Substitutions in a nanobody against a fungal cyanovirin-N domain

The target was a cyanovirin-N domain-containing protein from fungi. Its site consisted mainly of beta strands, with neighboring loops and a little helix, and mixed acidic side chains with hydrophobic ones. All structures and binding outcomes described here were computed, and none was measured.

Target sequence: MSNYSQSAEAFELVDGHILRCNCRNMNGDYVPSELDLDTIIGNNDGQFAWGGQGWSQGAGNPNLEEGWRLTADLPGSDGGPRDRATIDLNEKIGNENGQLVYSG

Starting nanobody: QVKLQQSGGGLVQPGGSLRLSCAASESISGMLYAGWYRQAPGNQRELVATIDSDGETAYADSVKGRFTISRDNAKNTVYLQMNNLEPGDTAVYYCNLIFRIGPYLRIAYWGQGTQVTVSS

Predicted structure:
Amino acid sequence: MSNYSQSAEAFELVDGHILRCNCRNMNGDYVPSELDLDTIIGNNDGQFAWGGQGWSQGAGNPNLEEGWRLTADLPGSDGGPRDRATIDLNEKIGNENGQLVYSG
Amino acid sequence: QVKLQQSGGGLVQPGGSLRLSCAASESISGMLYAGWYRQAPGNQRELVATIDSDGETAYADSVKGRFTISRDNAKNTVYLQMNNLEPGDTAVYYCNLIFRIGPYLRIAYWGQGTQVTVSS
Repeated sequence: MSNYSQSAEAFELVDGHILRCNCRNMNGDYVPSELDLDTIIGNNDGQFAWGGQGWSQGAGNPNLEEGWRLTADLPGSDGGPRDRATIDLNEKIGNENGQLVYSG
Repeated sequence: QVKLQQSGGGLVQPGGSLRLSCAASESISGMLYAGWYRQAPGNQRELVATIDSDGETAYADSVKGRFTISRDNAKNTVYLQMNNLEPGDTAVYYCNLIFRIGPYLRIAYWGQGTQVTVSS
């Protein structure tokens, strides 16, 4: 299922949009895995949207807080500013035997 | 979208056997791997068996020697053969299949769950 951060460590946001961490596998070893959040998250009028694409385009100050909370300044559909957006990556991203997976 | 349909669960006495099936709506020949999980009331979900694209298997210590995962690509189905069942095996069993869509994206599809109850 989801909740990847409960069995992973060494979280980073590579190039501002790629989730990278060391994920625990069935043997108890932590192995590196990556997932490009731009392939599964978009920007809907300044809010993150699961199932979209390309949220990082035009985004400001992207950050990965506590290993699972993605935040960024996303432009609205009119190009104007919106309140800083947040999304809980644990909602749909899991660790399956050391690999990050999306459960759409 | 791949849909997974599970079957084969039920009630069995200790020492008995069951075979769980997980039938996919699309070909599984390209899957990255499949797994079987189980969850008893009050417990976290436990990964019990996996099979990868090369056919290599792995098992949790609690089921080694008793459970066997297998796949039949012609039937688009993954199986869990469970032998010498014990009351501690009572749980809802879930299958999942993982496909690689690209270098940075893996998608998991989950079955609906099937109850296995082992009671004397």

Residues are numbered sequentially along each chain, without an antibody numbering scheme. In the starting model, the binder's CDR3 loop made backbone hydrogen bonds from Y104 to target D36 and from R106 and A108 to target Y102. Framework Y37 hydrogen-bonded to target E96. Each trial applied substitutions to the binder and compared the result with the incumbent, the best design up to that point.

Trial 1 was T50I+L105I+A108T. In CDR2, T50 grazed target M26, while in CDR3, L105 rested against target I40 and A108 against target V101. Predicted affinity was lower, and the starting design stayed. The variant could not be placed reliably, leaving no contacts to interpret. Beta-branched side chains at 105 and 108 may have fitted the loop poorly.

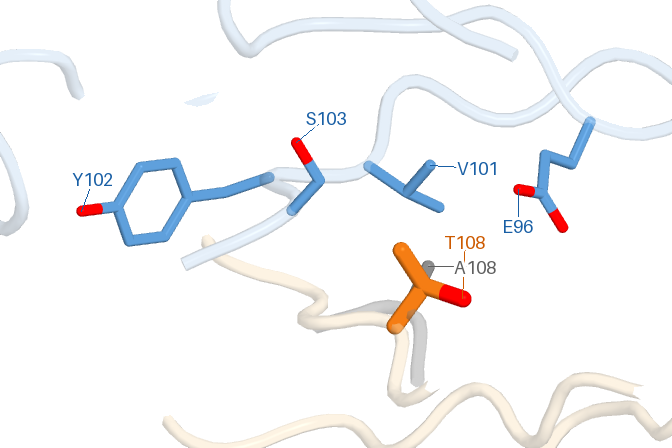
A108T near target E96, V101, Y102 and S103, with the old side chain gray, the new one orange and target residues blue. The close-ups each come from a single predicted structure, whose polar contacts are dashed; the text counts only contacts that most of the models share.

Trial 2 combined P103K+A108R, both in CDR3. P103 had no steady contact, and A108 lay against target V101. The predicted effect was positive, and the variant became the incumbent. R108 formed a salt bridge with target E96 and added a backbone bond to target G104, although binder Y37 lost its bond to E96. Charge pairing plausibly helped, but K103, still without a contact, could have altered the loop's shape.

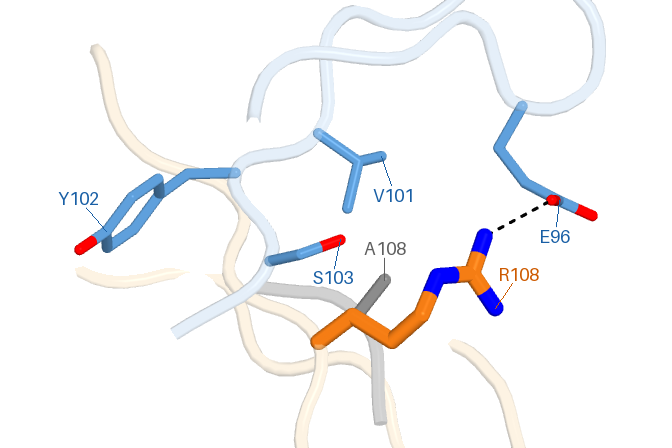
A108R beside target E96, V101, Y102 and S103.

Trial 3 tested Y104R+R106Y. Y104 lay across target I18, E34 and D36, and R106 touched target V101 and hydrogen-bonded to target Q99. Predicted affinity was essentially unchanged, so the incumbent remained. R104 gained a salt bridge to target E34, while Y106 kept the packing and backbone bond but lost the bond to Q99. Gain and loss may have cancelled.

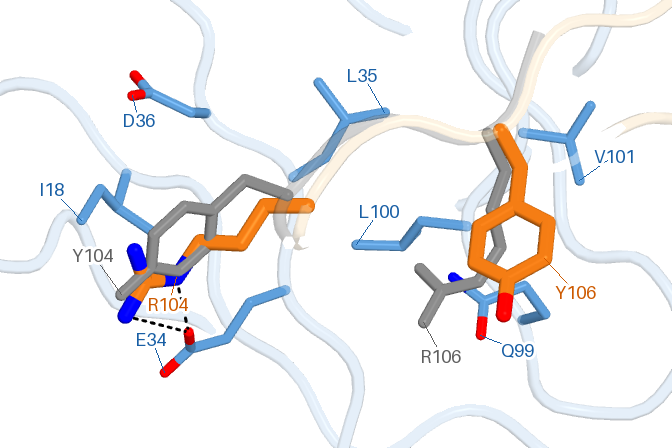
Y104R+R106Y among target I18, E34, D36, Q99 and V101.

Trial 4 paired Y104R+I107W, replacing the tyrosine over target I18, E34 and D36 and an isoleucine against target Y102 and G104. The modelled interface deteriorated sharply, with no dependable binding geometry. Since R104 had been accommodated in trial 3, the bulky tryptophan was a reasonable suspect, though it was not tested alone.

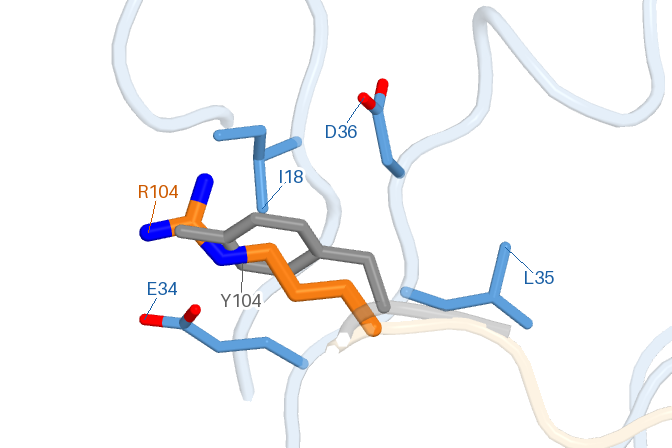
Y104R with target I18, E34, L35 and D36.

Trial 5 made I98L+Y104R. I98, early in CDR3, contacted target E96 and V101, and Y104 still covered target I18, E34 and D36. The pair was computed to be strongly unfavorable and gave no trustworthy complex. Leucine matches isoleucine in size but branches farther from the backbone, which may matter in a close fit.

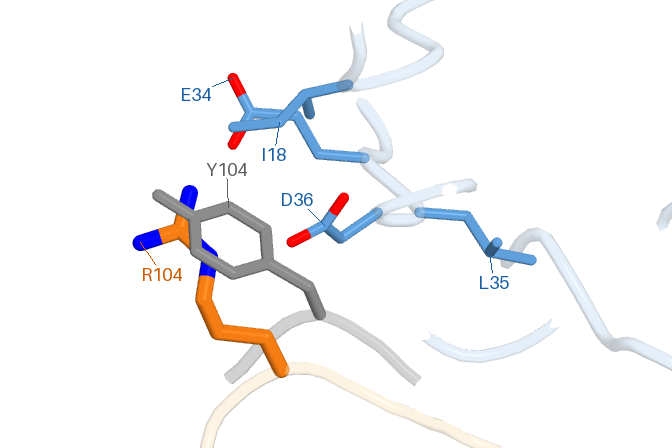
Y104R overlaid on the incumbent's pose, near target I18, E34, L35 and D36.

Trial 6 introduced Y33N+R108I. Y33, in CDR1, only brushed target E96, with which R108 formed its salt bridge. Predicted affinity rose, and both substitutions were carried forward. I108 kept the backbone bonds and nestled against target E96, V101 and S103, binder Y37 regained its bond to E96, and N33 made no steady contact. Hydrophobic packing apparently could stand in for the charge pair.

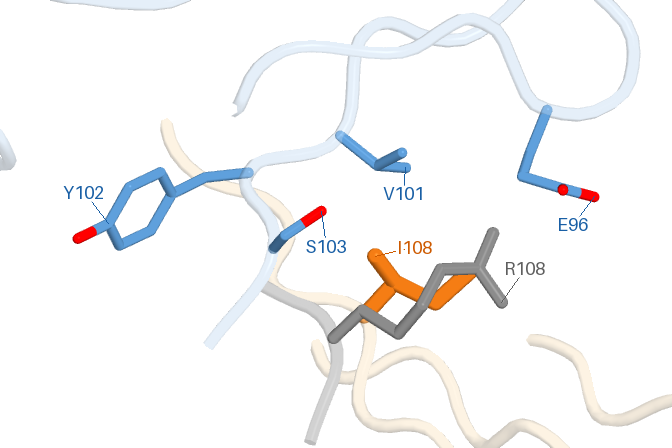
R108I against target E96, V101, Y102 and S103.

Trial 7 was I107D+I108R. I107 leaned on target Y102, and I108 on target E96, V101 and S103. The predicted effect was strongly negative, and the model gave no credible arrangement of the two proteins. Removing adjacent hydrophobic side chains may have cost too much in this background, but there were no contacts to confirm it.

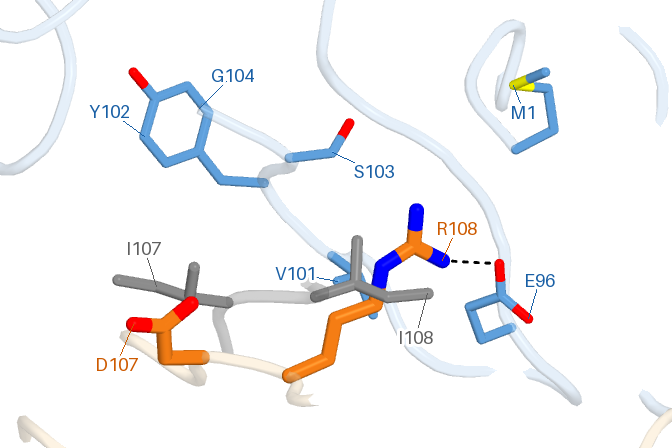
I107D+I108R near target E96, V101, Y102, S103 and G104.

Trial 8 tried I98L+L105I. I98 met target E96 and V101, while L105 sat among target L35, I40 and Y102. These swaps were expected to hurt badly, and the binder's placement became uncertain. Both preserved size and hydrophobicity, so side-chain shape was the likely issue, at one position or both.

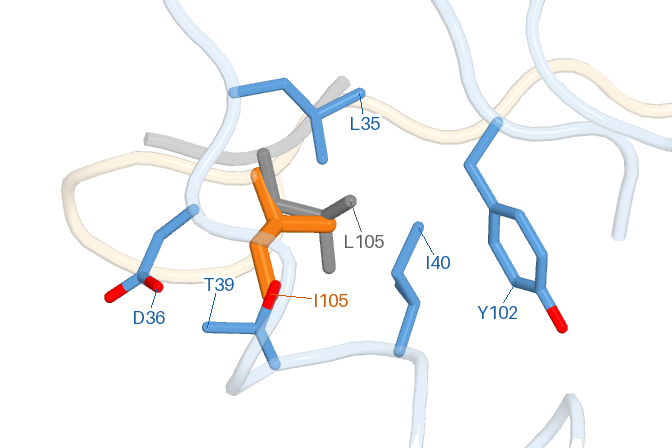
L105I overlaid on the incumbent's pose, near target L35, I40 and Y102.

Trial 9 combined A34T+I108R. A34, in CDR1, had no steady contact, and I108 touched target E96, V101 and S103. Predicted affinity fell. R108 restored the salt bridge to target E96, and binder N33 also bonded to it, but the bonds from binder Y37 to E96 and binder R106 to target Q99 disappeared. A salt bridge evidently did not guarantee a net gain, and the larger T34 may have disturbed its neighbors.

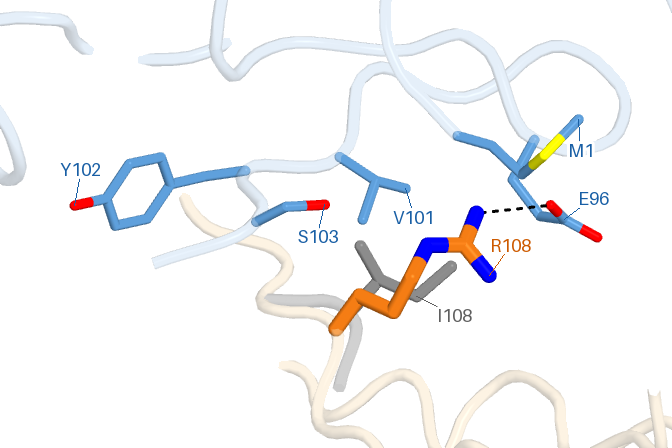
I108R with target M1, E96, V101, Y102 and S103.

Trial 10 tested N33F+Y104R. N33 had no lasting contact, whereas Y104 spanned target I18, E34 and D36. The combination was computed to be unfavorable. R104 again paired with target E34, F33 found no partner, and binder I108 lost touch with target E96. The new charge pair may merely have replaced what the tyrosine ring supplied.

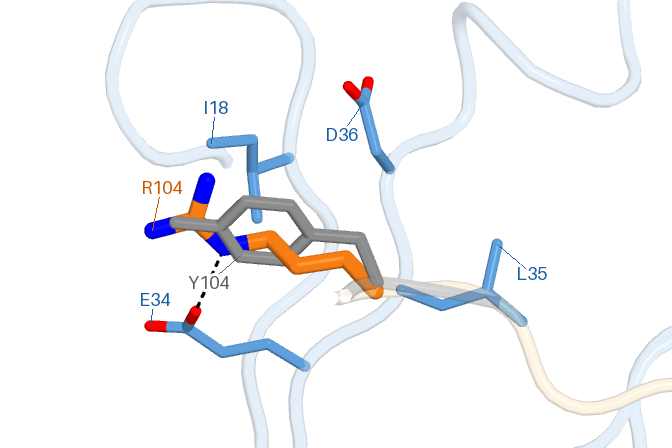
Y104R beside target I18, E34, L35 and D36.

Trial 11 made T50E+N96Y+L105K. Binder T50 and N96 lightly touched target M26 and E96, respectively, and L105 contacted target L35, I40 and Y102. Predicted affinity was far lower, and no reliable complex emerged. An added acid or a large ring near target E96 could have been responsible, as could the lysine.

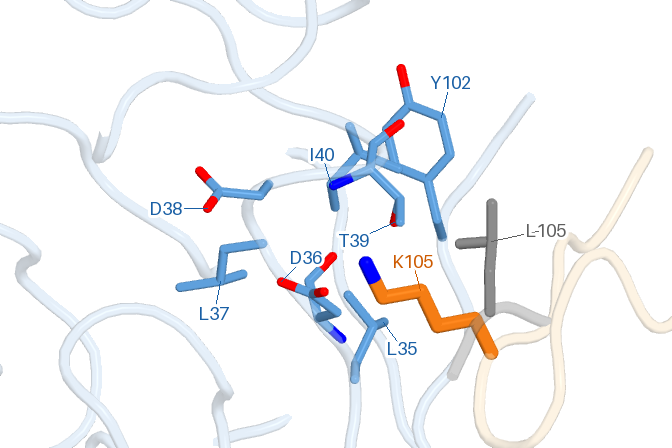
L105K overlaid on the incumbent's pose, near target L35, T39, I40 and Y102.

Trial 12 introduced L32P+L105R+I107D. L32, in CDR1, had no steady contact, L105 lay against target L35, I40 and Y102, and I107 also met Y102. The modelled interface improved, making this variant the incumbent. R105 kept contact with I40 and Y102 and hydrogen-bonded to the backbone of target T39. Arginine probably suited this spot by offering both a nonpolar stem and a far-reaching polar tip. D107 only skimmed Y102, P32 made no steady contact, and binder N33 gained a bond to target Q99. Credit could not be divided, but D107, also present in trial 7, was acceptable in this company.

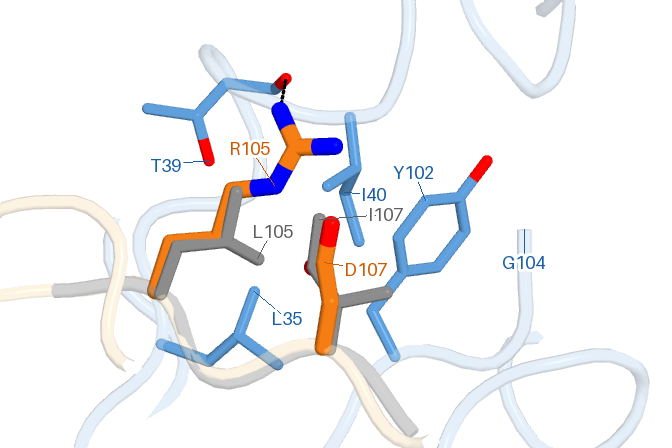
L105R+I107D with target L35, T39, I40, Y102 and G104.

Trial 13 paired Y104R+R105Y, exchanging the ring over target I18, E34 and D36 with the arginine that reached target T39, I40 and Y102. The exchange was expected to hurt greatly and yielded no convincing pose. Composition was unchanged, which suggested that the position of each side chain mattered more than net charge.

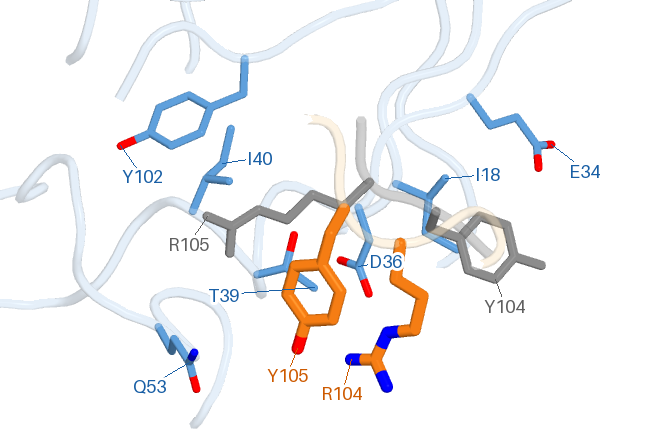
Y104R+R105Y overlaid on the incumbent's pose, near target I18, E34, D36, T39, I40 and Y102.

Trial 14 was D107V+I108A. D107 had marginal contact with target Y102, and I108 pressed against target E96, V101 and S103. Predicted affinity dropped steeply. A108 kept only the backbone bond to Y102, and V107 did no more than graze V101 and Y102. Alanine was probably too short to replace the lost packing.

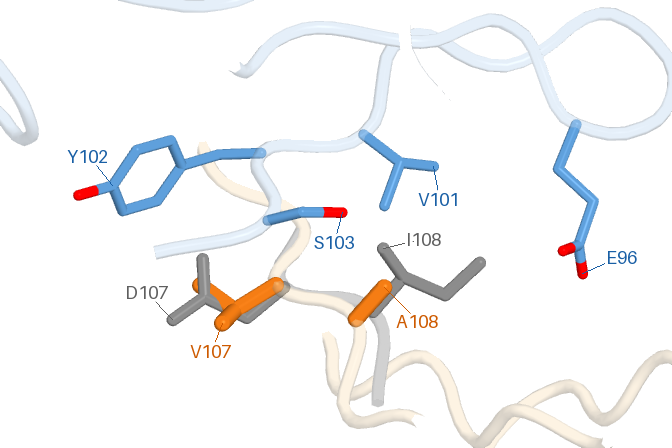
D107V+I108A near target E96, V101, Y102 and S103.

Trial 15 combined A34G+I108R. A34 lacked a steady contact, and I108 still met target E96, V101 and S103. The pair was computed to be favorable and became the incumbent. R108 formed the salt bridge to E96, lay against V101 and hydrogen-bonded to S103, while G34 just reached E96. In CDR2, T50 gained contacts with target E96 and N97, and A58 with target M26. Glycine may have made room where the threonine of trial 9 did not, although the background had also changed.

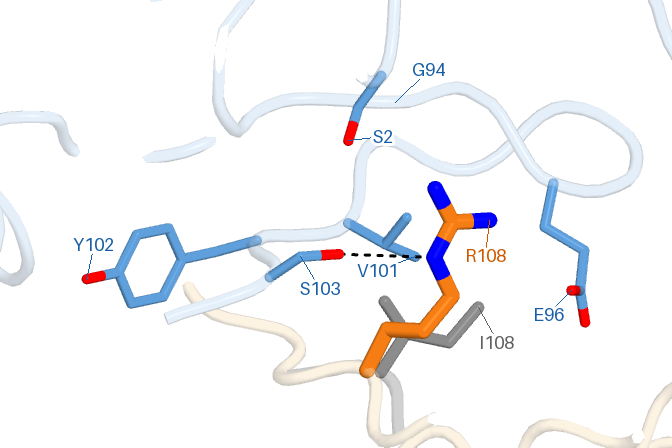
I108R among target G94, E96, V101, Y102 and S103.

Trial 16 tested D107F+R108K. D107 brushed target Y102, and R108 engaged target E96, V101 and S103. The predicted effect was heavily negative, with no secure placement of the binder. Lysine kept the charge but offers fewer hydrogen-bonding directions than arginine, and the phenylalanine may have crowded the loop.

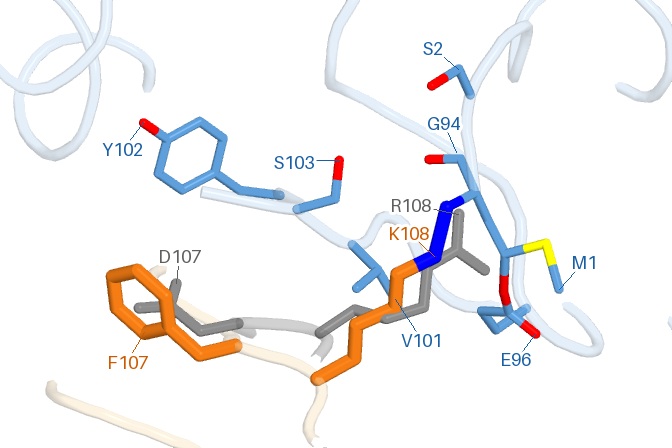
D107F+R108K near target E96, V101, Y102 and S103.

Trial 17 made T50R+R106G. T50 touched target E96 and hydrogen-bonded to target N97, while R106 lay along target Q99 and V101. The modelled interface deteriorated severely, and the pose was unreliable. Glycine would remove packing that even tyrosine had preserved and loosen the backbone, while arginine may have been too large at 50.

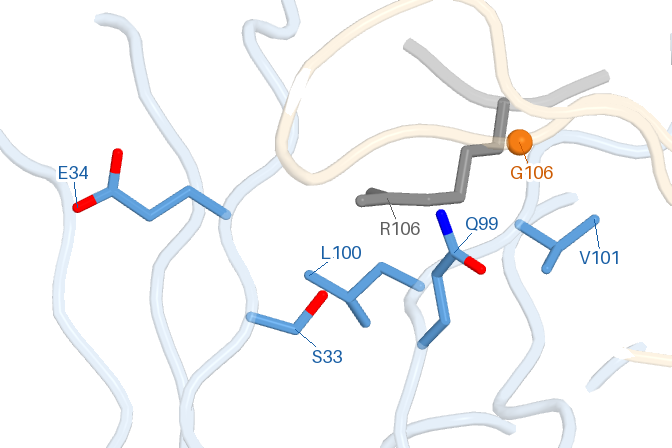
R106G beside target S33, E34, Q99, L100 and V101.

Trial 18 tried G35H+D107M. Binder G35 and D107 made only glancing contact with target E96 and Y102, respectively. Predicted affinity was much lower, and no well-defined complex formed in the model. Histidine may have intruded on the space around E96, though an effect of the methionine could not be excluded.

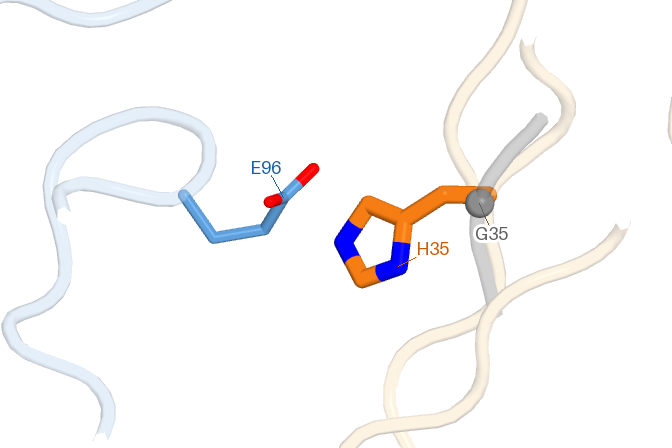
G35H next to target E96.

Trial 19 paired D107V+R108A. D107 skimmed target Y102, and R108 held target E96, V101 and S103. The substitutions were computed to be highly unfavorable. V107 settled against Y102, but A108 retained only its backbone bond, and binder Y104 lost contact with target I18. As in trial 14, valine seemingly could not compensate for a short side chain at 108.

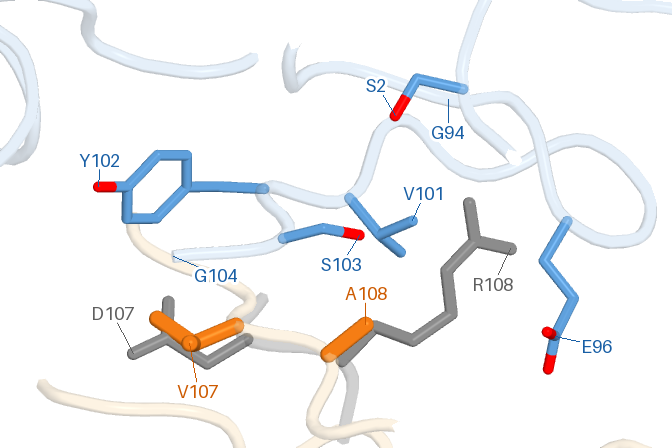
D107V+R108A with target E96, V101, Y102 and S103.

The best design overall came from trial 15. It carried L32P+Y33N+A34G+P103K+L105R+I107D+A108R relative to the start, with far higher predicted affinity and a confidently modelled interface.

Final nanobody: QVKLQQSGGGLVQPGGSLRLSCAASESISGMPNGGWYRQAPGNQRELVATIDSDGETAYADSVKGRFTISRDNAKNTVYLQMNNLEPGDTAVYYCNLIFRIGKYRRDRYWGQGTQVTVSS

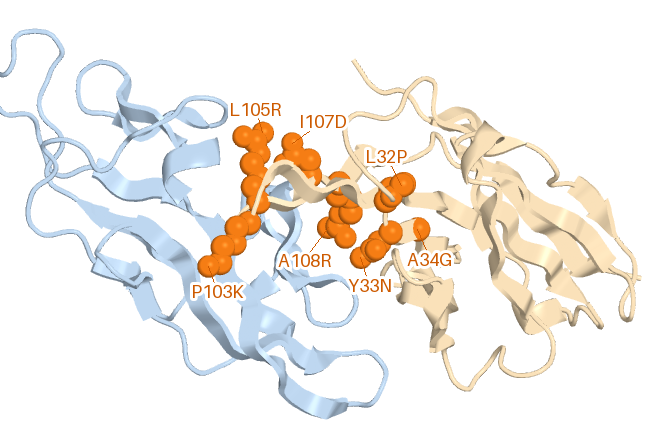
The final complex, with the target pale blue, the binder pale orange and side chains that differ from the start as orange spheres.

The predictions favored a CDR3 whose backbone bonded to target D36 from position 104 and to target Y102 from positions 106 and 108. Position 108 appeared to need a substantial side chain reaching target E96 and V101. Isoleucine served through packing, and arginine added a salt bridge, though its value depended on the accompanying residues. The models also favored tyrosine at 104 over target I18, E34 and D36, arginine at 105 reaching target T39 and I40, and a large side chain at 106 along target Q99 and V101. Around target E96, they favored keeping binder Y37, T50, N96 and I98, with small residues at 33 to 35.

Changes to avoid, on these predictions, included shortening 106 or 108, adding bulk at 35, 50 or 107, and treating leucine and isoleucine as interchangeable at 98 or 105. Arginine at 104 never appeared in an improved design, despite its modelled salt bridge. Because every trial changed several residues together, these preferences remain inferences from combinations.